Student: An aspartate on a helix of the target, a bacterial TfoX N-terminal domain-containing protein, draws hydrogen bonds from both side chain and backbone of a nanobody's CDR2. What surrounds it?

The target is: MADDSFKNYVLDQLSTLPELRAKAMFGGVGLYQGARFFGILFAGRLYFKVSDNSRAAYVAHGMTPFTYTRGERTMTMSYYEVPVAVLDNREELIVWATQAIQAASTSAAKTPAKRPSRSASRRSRKG

The starting nanobody is: QVQLVESGGGLVQAGGSLRLSCAASGFTFSIRGAHWYRQAPGKEREWVAAINARSGFTHYADSVKGRFTISRDNAKNTVYLQMNSLKPEDTAVYYCNVVSWSSDYDITTYWGQGTQVTVSA

Predicted structure:
């Protein structure tokens, strides 16, 4: 369950995603497409980045977010456990992964140091 | 030294078929996901098809679904792309791309040099 066999299984399932990257992280594996951090493998579970639009599907399956402890605080990330029914359905897994990749793009725009502007342009000044 | 060599490209009339091969050498048996990409002149490289290692699960771009078939022969460390019902818009350089990962699960990818496919009307 929470071992190398699970990680290899999940990576093999996801290996048909174009431009898949993975990096070891503390206690687990971070999953990327390009620079988009869309998933976490940790303790025998797979978590995908959710958006406001995708969260409901995870909650409907009884899934909860990834959490970790920092000092005495429990930190919660916007990554929810992927239901077993989805994990074991290769086509559906790719659909949910693609949604997670899209959610990771949106989440990147929420840099704490700067709110994304509502510019029609984002000050996308021609120039 | 790891090498990927594509072959099987060429000139073919519309409606025809070609079978591309991607032979890997210098690998142990750690090849996992395998992909075909293509790049037409003046366009960005686009993904075409993928196959995983364990179950042979395949996935295709919509533009080739039903016409192209990806397969692999693990004993020969070779990945194939059978291309049927070829159209002029399939004209491109086709690239093999294979994926592997370490025991630390860092993913490494390898690319071939490409093989030209030209489909004439």
């Amino acid at each position: 369950m929470a071992d190398d066999s699970f990680k290899n299984y999940v990576l093999d399932q996801l290996s048909t995603l174009p431009e898949l990257r993975a990096k070891a992280m503390f206690g687990g594996v971070g999953l990327y497409q390009g620079a988009r951090f869309f998933g976490i493998l940790f303790a025998g579970r797979l978590y995908f980045k959710v958006s406001d639009n995708s969260r409901a599907a995870y909650v409907a399956h009884g899934m909860t977010p990834f959490t970790y402890t920092r000092g005495e605080r429990t930190m919660t990330m916007s990554y929810y456990e992927v239901p077993v029914a989805v994990l074991d359905n290769r086509e559906e897994l790719i659909v949910w992964a693609t949604q997670a990749i899209q959610a990771a793009s949106t989440s990147a725009a929420k840099t704490p140091a700067k709110r994304p502007s509502r510019s029609a342009s984002r000050r996308s000044r021609k120039g | 030294q790891v090498q990927l060599v594509e072959s099987g490209g060429g000139l073919v009339q519309a409606g025809g078929s070609l079978r591309l091969s991607c032979a890997a050498s210098g690998f142990t048996f750690s090849i996992r996901g395998a992909h075909w990409y293509r790049q037409a002149p003046g366009k960005e490289r686009e993904w075409v098809a993928a196959i995983n290692a364990r179950s042979g699960f395949t996935h295709y771009a919509d533009s080739v679904k039903g016409r192209f078939t990806i397969s692999r022969d693990n004993a020969k460390n070779t990945v194939y792309l059978q291309m049927n019902s070829l159209k002029p818009e399939d004209t491109a350089v086709y690239y093999c791309n294979v994926v592997s990962w370490s025991s630390d699960y860092d993913i490494t990818t390898y690319w071939g040099q490409g093989t030209q496919v030209t489909v004439s009307a």

Tutor: That is target D12, numbering each chain sequentially rather than by antibody convention. The binder's CDR1 and CDR3 touch the same helical stretch, CDR3 also meets a neighbouring strand, and CDR2 reaches another helix around target R90. Every structure and binding effect we discuss is computed, not measured. Each design is compared with its parent, the best so far.

Student: What happens with H35A and D106E?

Tutor: Predicted affinity is far lower. In the parent, binder H35 hydrogen-bonds to the backbone of target S15 and rests against T16, while binder D106 grazes target A22 and A24. The variant has no reliable placement. Alanine may leave a gap, but neither substitution is tested alone.

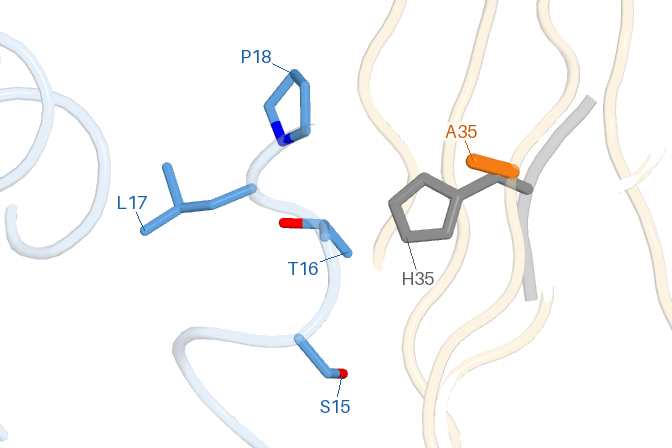
H35A beside target S15, T16, L17 and P18, with the old side chain gray, the new one orange and target residues blue. Here and below, any dashes link polar atoms that lie close in one sampled model; only those that persist from model to model count as bonds in the text.

Student: And D106Y alone, in CDR3?

Tutor: It is expected to enhance affinity, and becomes the parent. The tyrosine makes no lasting target contact. Elsewhere, binder H59 gains a hydrogen bond to the backbone of target T16, while binder Y105 loses its bond to target N8. These contacts don't clearly explain the gain.

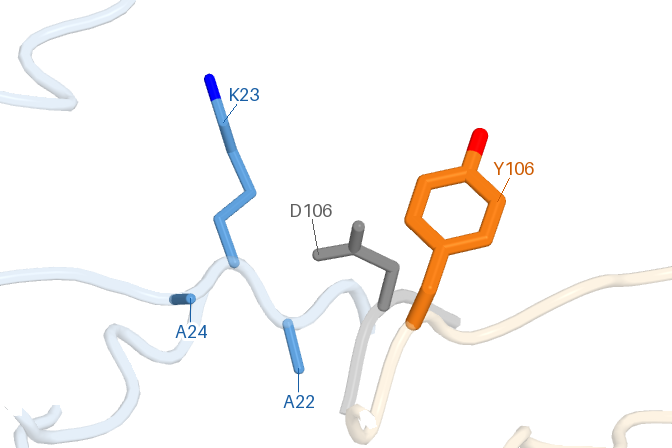
D106Y with target A22, K23 and A24.

Student: What about F57Y with T108N?

Tutor: By the model, this design is much less likely to bind. F57, in CDR2, lies against target R90, E91 and I94, whereas binder T108 has no stable contact. The variant cannot be placed with confidence. An added hydroxyl might suit that patch poorly, though T108N could contribute.

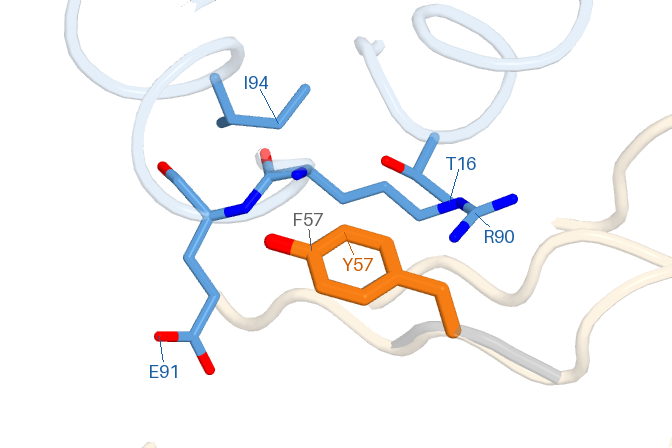
F57Y laid onto the parent's pose, with target T16, R90, E91 and I94.

Student: How does W101Y fare?

Tutor: It is predicted to diminish binding sharply. W101, in CDR3, hydrogen-bonds to target N8 and covers L11, D12 and S15. Tyrosine only leans on N8 and L11, suggesting that the smaller ring cannot span this helix face. Binder R32 also loses its hydrogen bond to target N8, although binder S55 gains one to target R90.

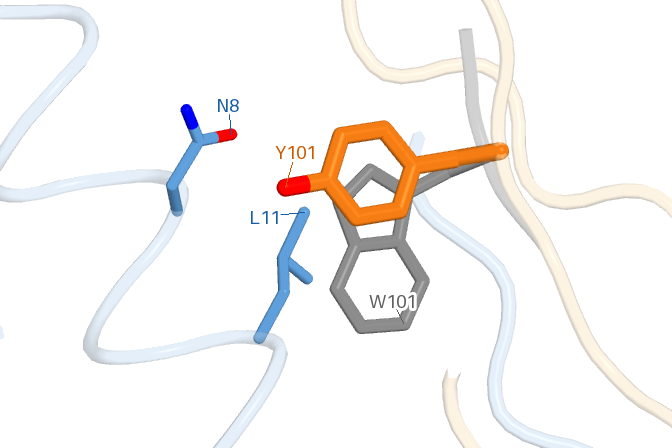
W101Y with target N8 and L11, the old binder laid onto the new pose.

Student: What do F57N and Y106V do together?

Tutor: They leave predicted affinity much lower, with no dependable pose. Binder Y106 has no steady contact to lose, so I suspect the small, polar asparagine cannot replace the ring against target R90, E91 and I94. The pairing leaves that unproven.

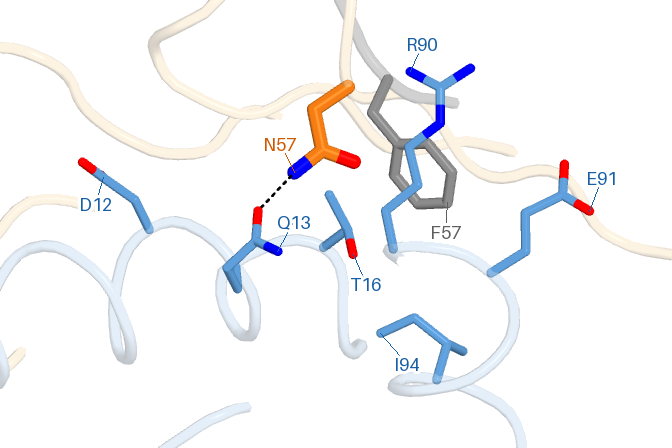
F57N with target D12, Q13, T16, R90, E91 and I94.

Student: And A50Y with Y105K?

Tutor: That design is far inferior by the score. Binder A50 sits against target T16, and binder Y105 hydrogen-bonds to the backbone of target D4 while lying along K7, N8 and L11. The variant's placement is uncertain. Tyrosine could crowd T16, or lysine could sacrifice ring packing and bring positive charge near K7.

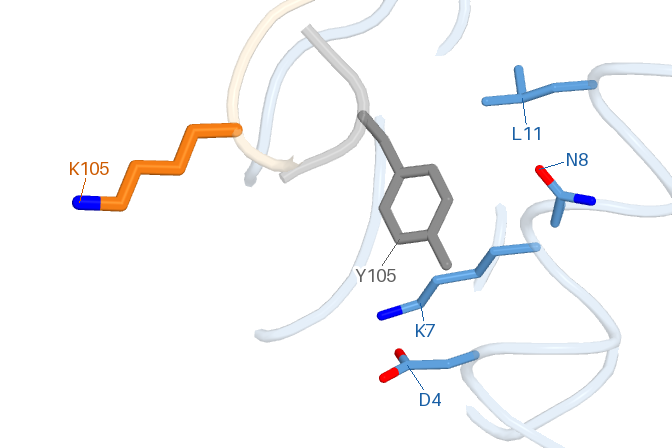
Y105K laid onto the parent's pose, with target D4, K7, N8 and L11.

Student: What does S55D do in CDR2?

Tutor: It is predicted to boost binding, and joins D106Y in the parent. Serine only brushes target R90, whereas aspartate forms a salt bridge with it. Binder H59 also settles against target T16. The charge pairing plausibly outweighs the costs: binder R54 now sits near the like-charged R90, and binder F57 leaves target I94.

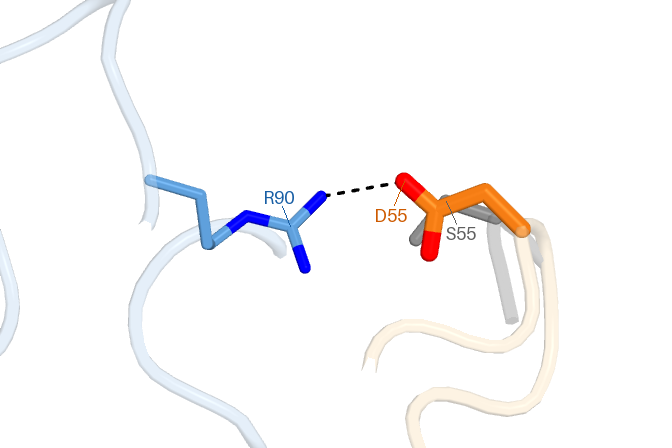
S55D with target R90.

Student: How about F57L?

Tutor: Predicted affinity is far lower. Leucine keeps contact with target R90 but loses E91, and binder H59 shifts its hydrogen bond from the backbone of target T16 to the side chain. Being hydrophobic seems insufficient here, perhaps because a broad, flat ring covers more surface.

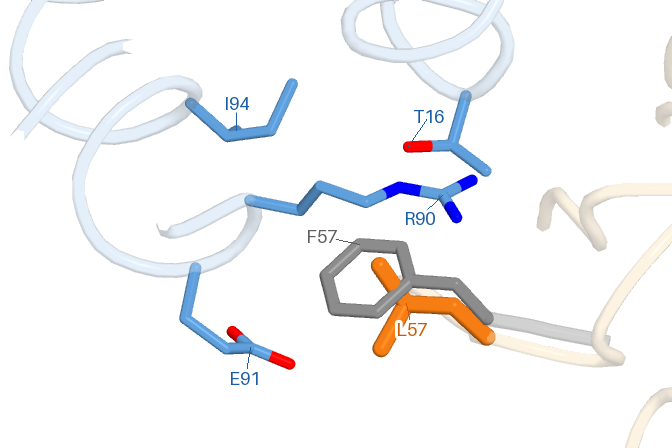
F57L with target T16, R90, E91 and I94.

Student: And I107F, in CDR3?

Tutor: It is expected to reduce affinity. Isoleucine lies along target strand residues L20, R21 and A22. Phenylalanine keeps these and adds L11, but binder R32 loses its hydrogen bond to target N8. The extra bulk may disturb the surrounding fit, so an added contact need not be a gain.

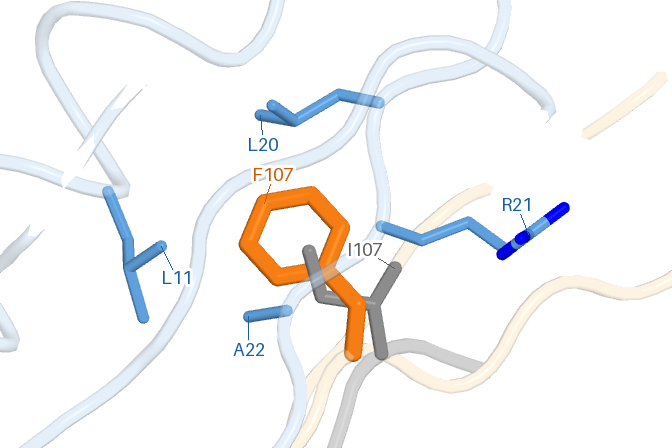
I107F with target L11, L20, R21 and A22.

Student: What comes of F57H?

Tutor: The model makes binding much less likely. Histidine touches target R90 but not E91, and binder H59 no longer rests on target T16. A smaller, more polar ring apparently cannot stand in for phenylalanine.

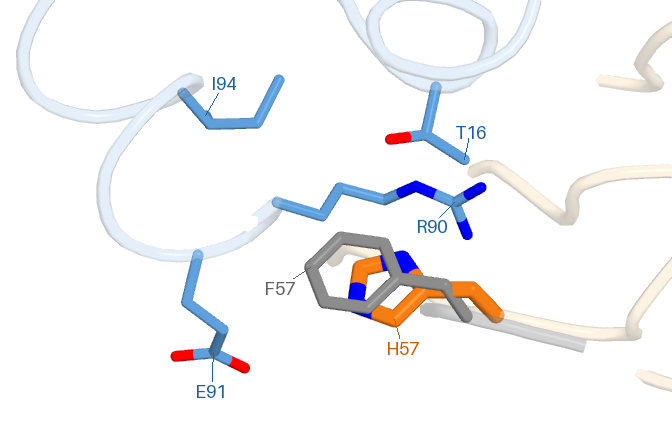
F57H with target T16, R90, E91 and I94.

Student: And I51V, in CDR2?

Tutor: Predicted affinity is about the same, so the parent stays. Either side chain merely skims target T16, which probably explains why removing a methyl group matters little.

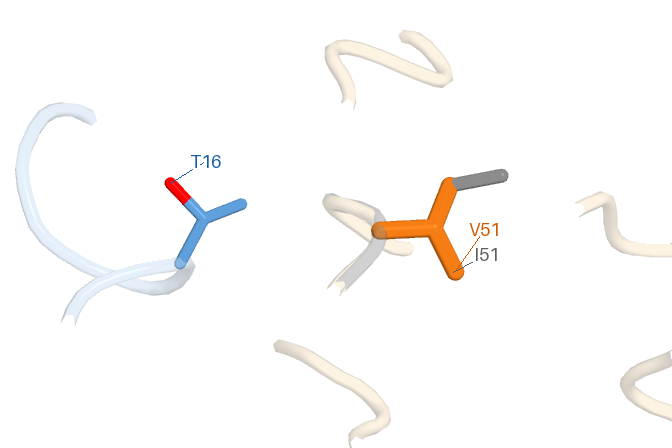
I51V with target T16.

Student: What about R54Y combined with F57L?

Tutor: The pair is predicted to diminish binding greatly, and no trustworthy pose emerges. Replacing binder R54 removes a like charge near target R90, but also a salt bridge with target D12. Since F57L alone already fares badly, the effect of R54Y remains unclear.

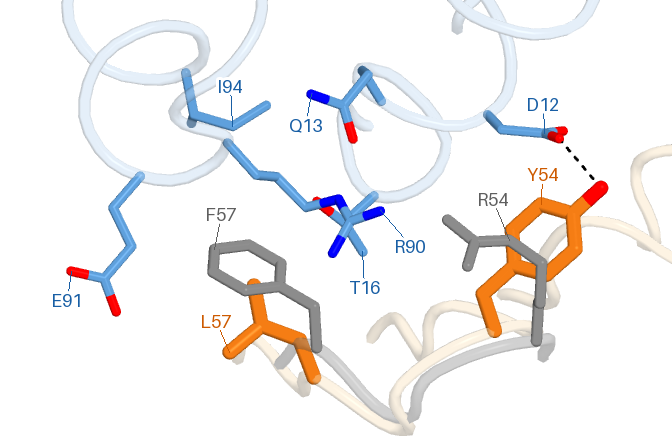
R54Y and F57L with target D12, Q13, T16, R90, E91 and I94.

Student: How does I107P fare?

Tutor: By the score, it is far inferior. Proline hardly reaches target L20, R21 and A22, and binder W101 loses its hydrogen bond to target N8 and its packing against D12 and S15. Binder F57 and Y106 pick up target I94 and K23, respectively. Proline restricts the backbone and lacks an amide hydrogen, so it may distort CDR3 beside the strand.

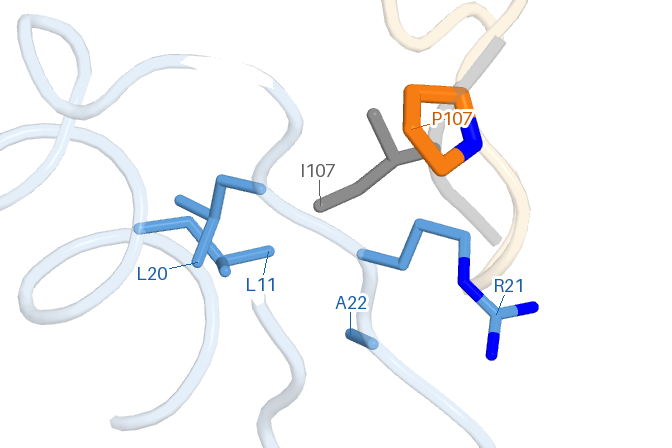
I107P with target L11, L20, R21 and A22.

Student: What happens with G33A and Y106E?

Tutor: Predicted affinity is higher, and both substitutions pass into the parent. In CDR1, A33 meets target S15, where glycine has no steady contact. Binder Y106 only grazes target A22, but E106 lies against target K23 and A24 and hydrogen-bonds to the A24 backbone. Binder I107 gains a backbone-to-backbone hydrogen bond with target A22, and binder F57 regains target I94. Meanwhile, binder R32 loses its bond to target N8, and binder W101 leaves target S15. A closer fit along the strand may help, as may the new methyl, but neither substitution can take sole credit.

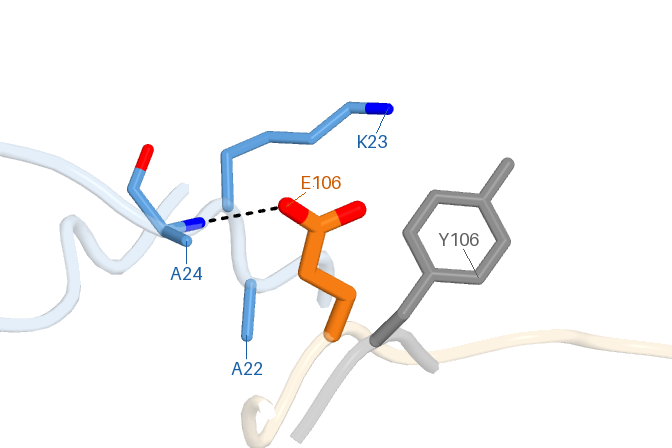
Y106E with target A22, K23 and A24.

Student: And D104Y with E106F?

Tutor: Expected affinity is essentially unchanged, and the parent is kept. Binder D104 skims target A24 and V29, whereas Y104 rests on target D4 and K7. Binder F106 gives up glutamate's hold on target K23 and A24, and binder Y105 shifts from target D4 and K7 to A24 and V29. Gains and losses seem to cancel.

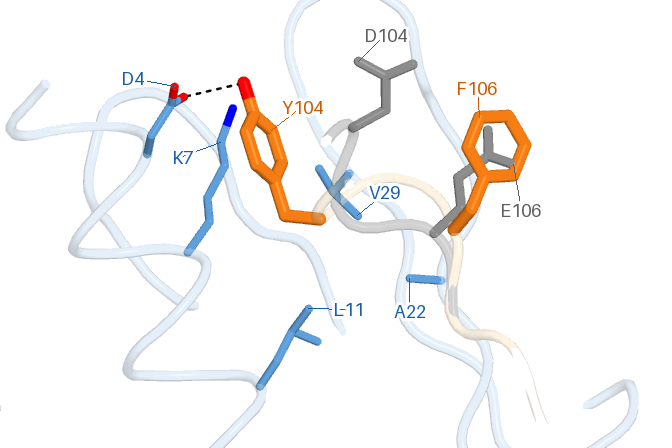
D104Y and E106F with target D4, K7, L11, A22 and V29, the old binder laid onto the new pose.

Student: What about H35L with Y105F?

Tutor: This design is about as likely to bind, by the model, so neither substitution is kept. Binder L35 loses histidine's hydrogen bond to target S15 and only brushes T16, L17 and P18. Binder F105 loses the bond to the target D4 backbone but still covers D4, K7, N8 and L11. Binder W101 regains target S15, while binder H59 stops packing against target T16. Neither lost hydrogen bond appears essential in this combination.

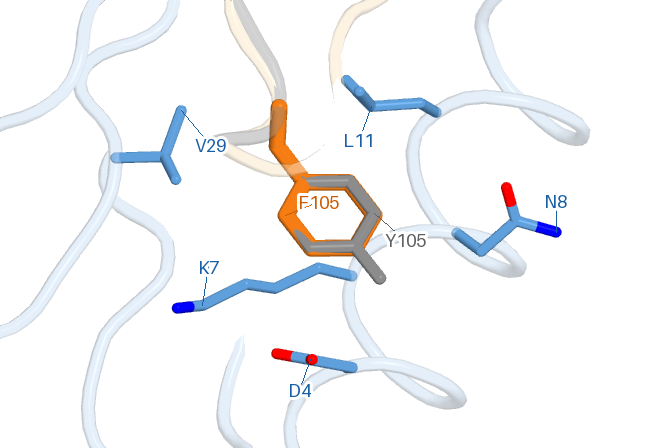
Y105F with target D4, K7, N8, L11 and V29.

Student: Which design is best overall?

Tutor: The one differing from the start by G33A, S55D and D106E, with far higher predicted affinity and a confidently modelled interface. Its glutamate suggests that H35A drives the loss in the earlier H35A and D106E pair, although the backgrounds differ.

Its sequence is: QVQLVESGGGLVQAGGSLRLSCAASGFTFSIRAAHWYRQAPGKEREWVAAINARDGFTHYADSVKGRFTISRDNAKNTVYLQMNSLKPEDTAVYYCNVVSWSSDYEITTYWGQGTQVTVSA

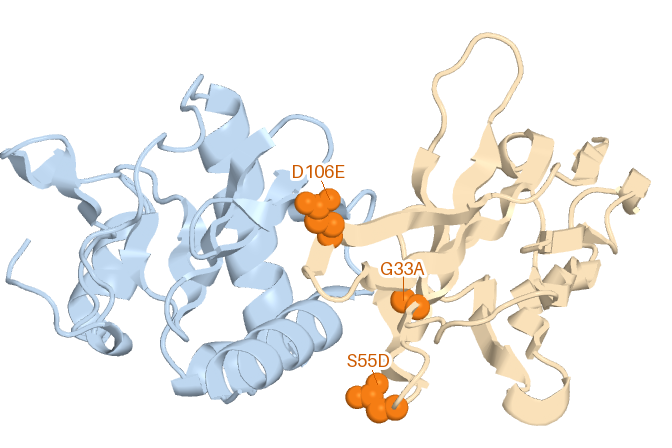
The whole final complex, with the target pale blue, the binder pale orange and side chains that differ from the start as orange spheres.

Student: So what does this target want from a binder?

Tutor: The predictions favor broad rings on its helices: binder F57 against target R90, E91 and I94, binder W101 across target N8, L11 and D12, and tyrosine or phenylalanine at binder 105. They favor an acidic residue at binder 55 facing target R90, while binder N52 and R54 engage target D12. Along the target strand they favor binder I107, with E106 beside it when paired with A33 in CDR1.

They argue against leucine or histidine at binder 57, tyrosine at 101, and phenylalanine or especially proline at 107. Alanine at binder 35, tyrosine at 50 or 54, tyrosine or asparagine at 57 and lysine at 105 also deserve caution, though each appears only alongside another substitution.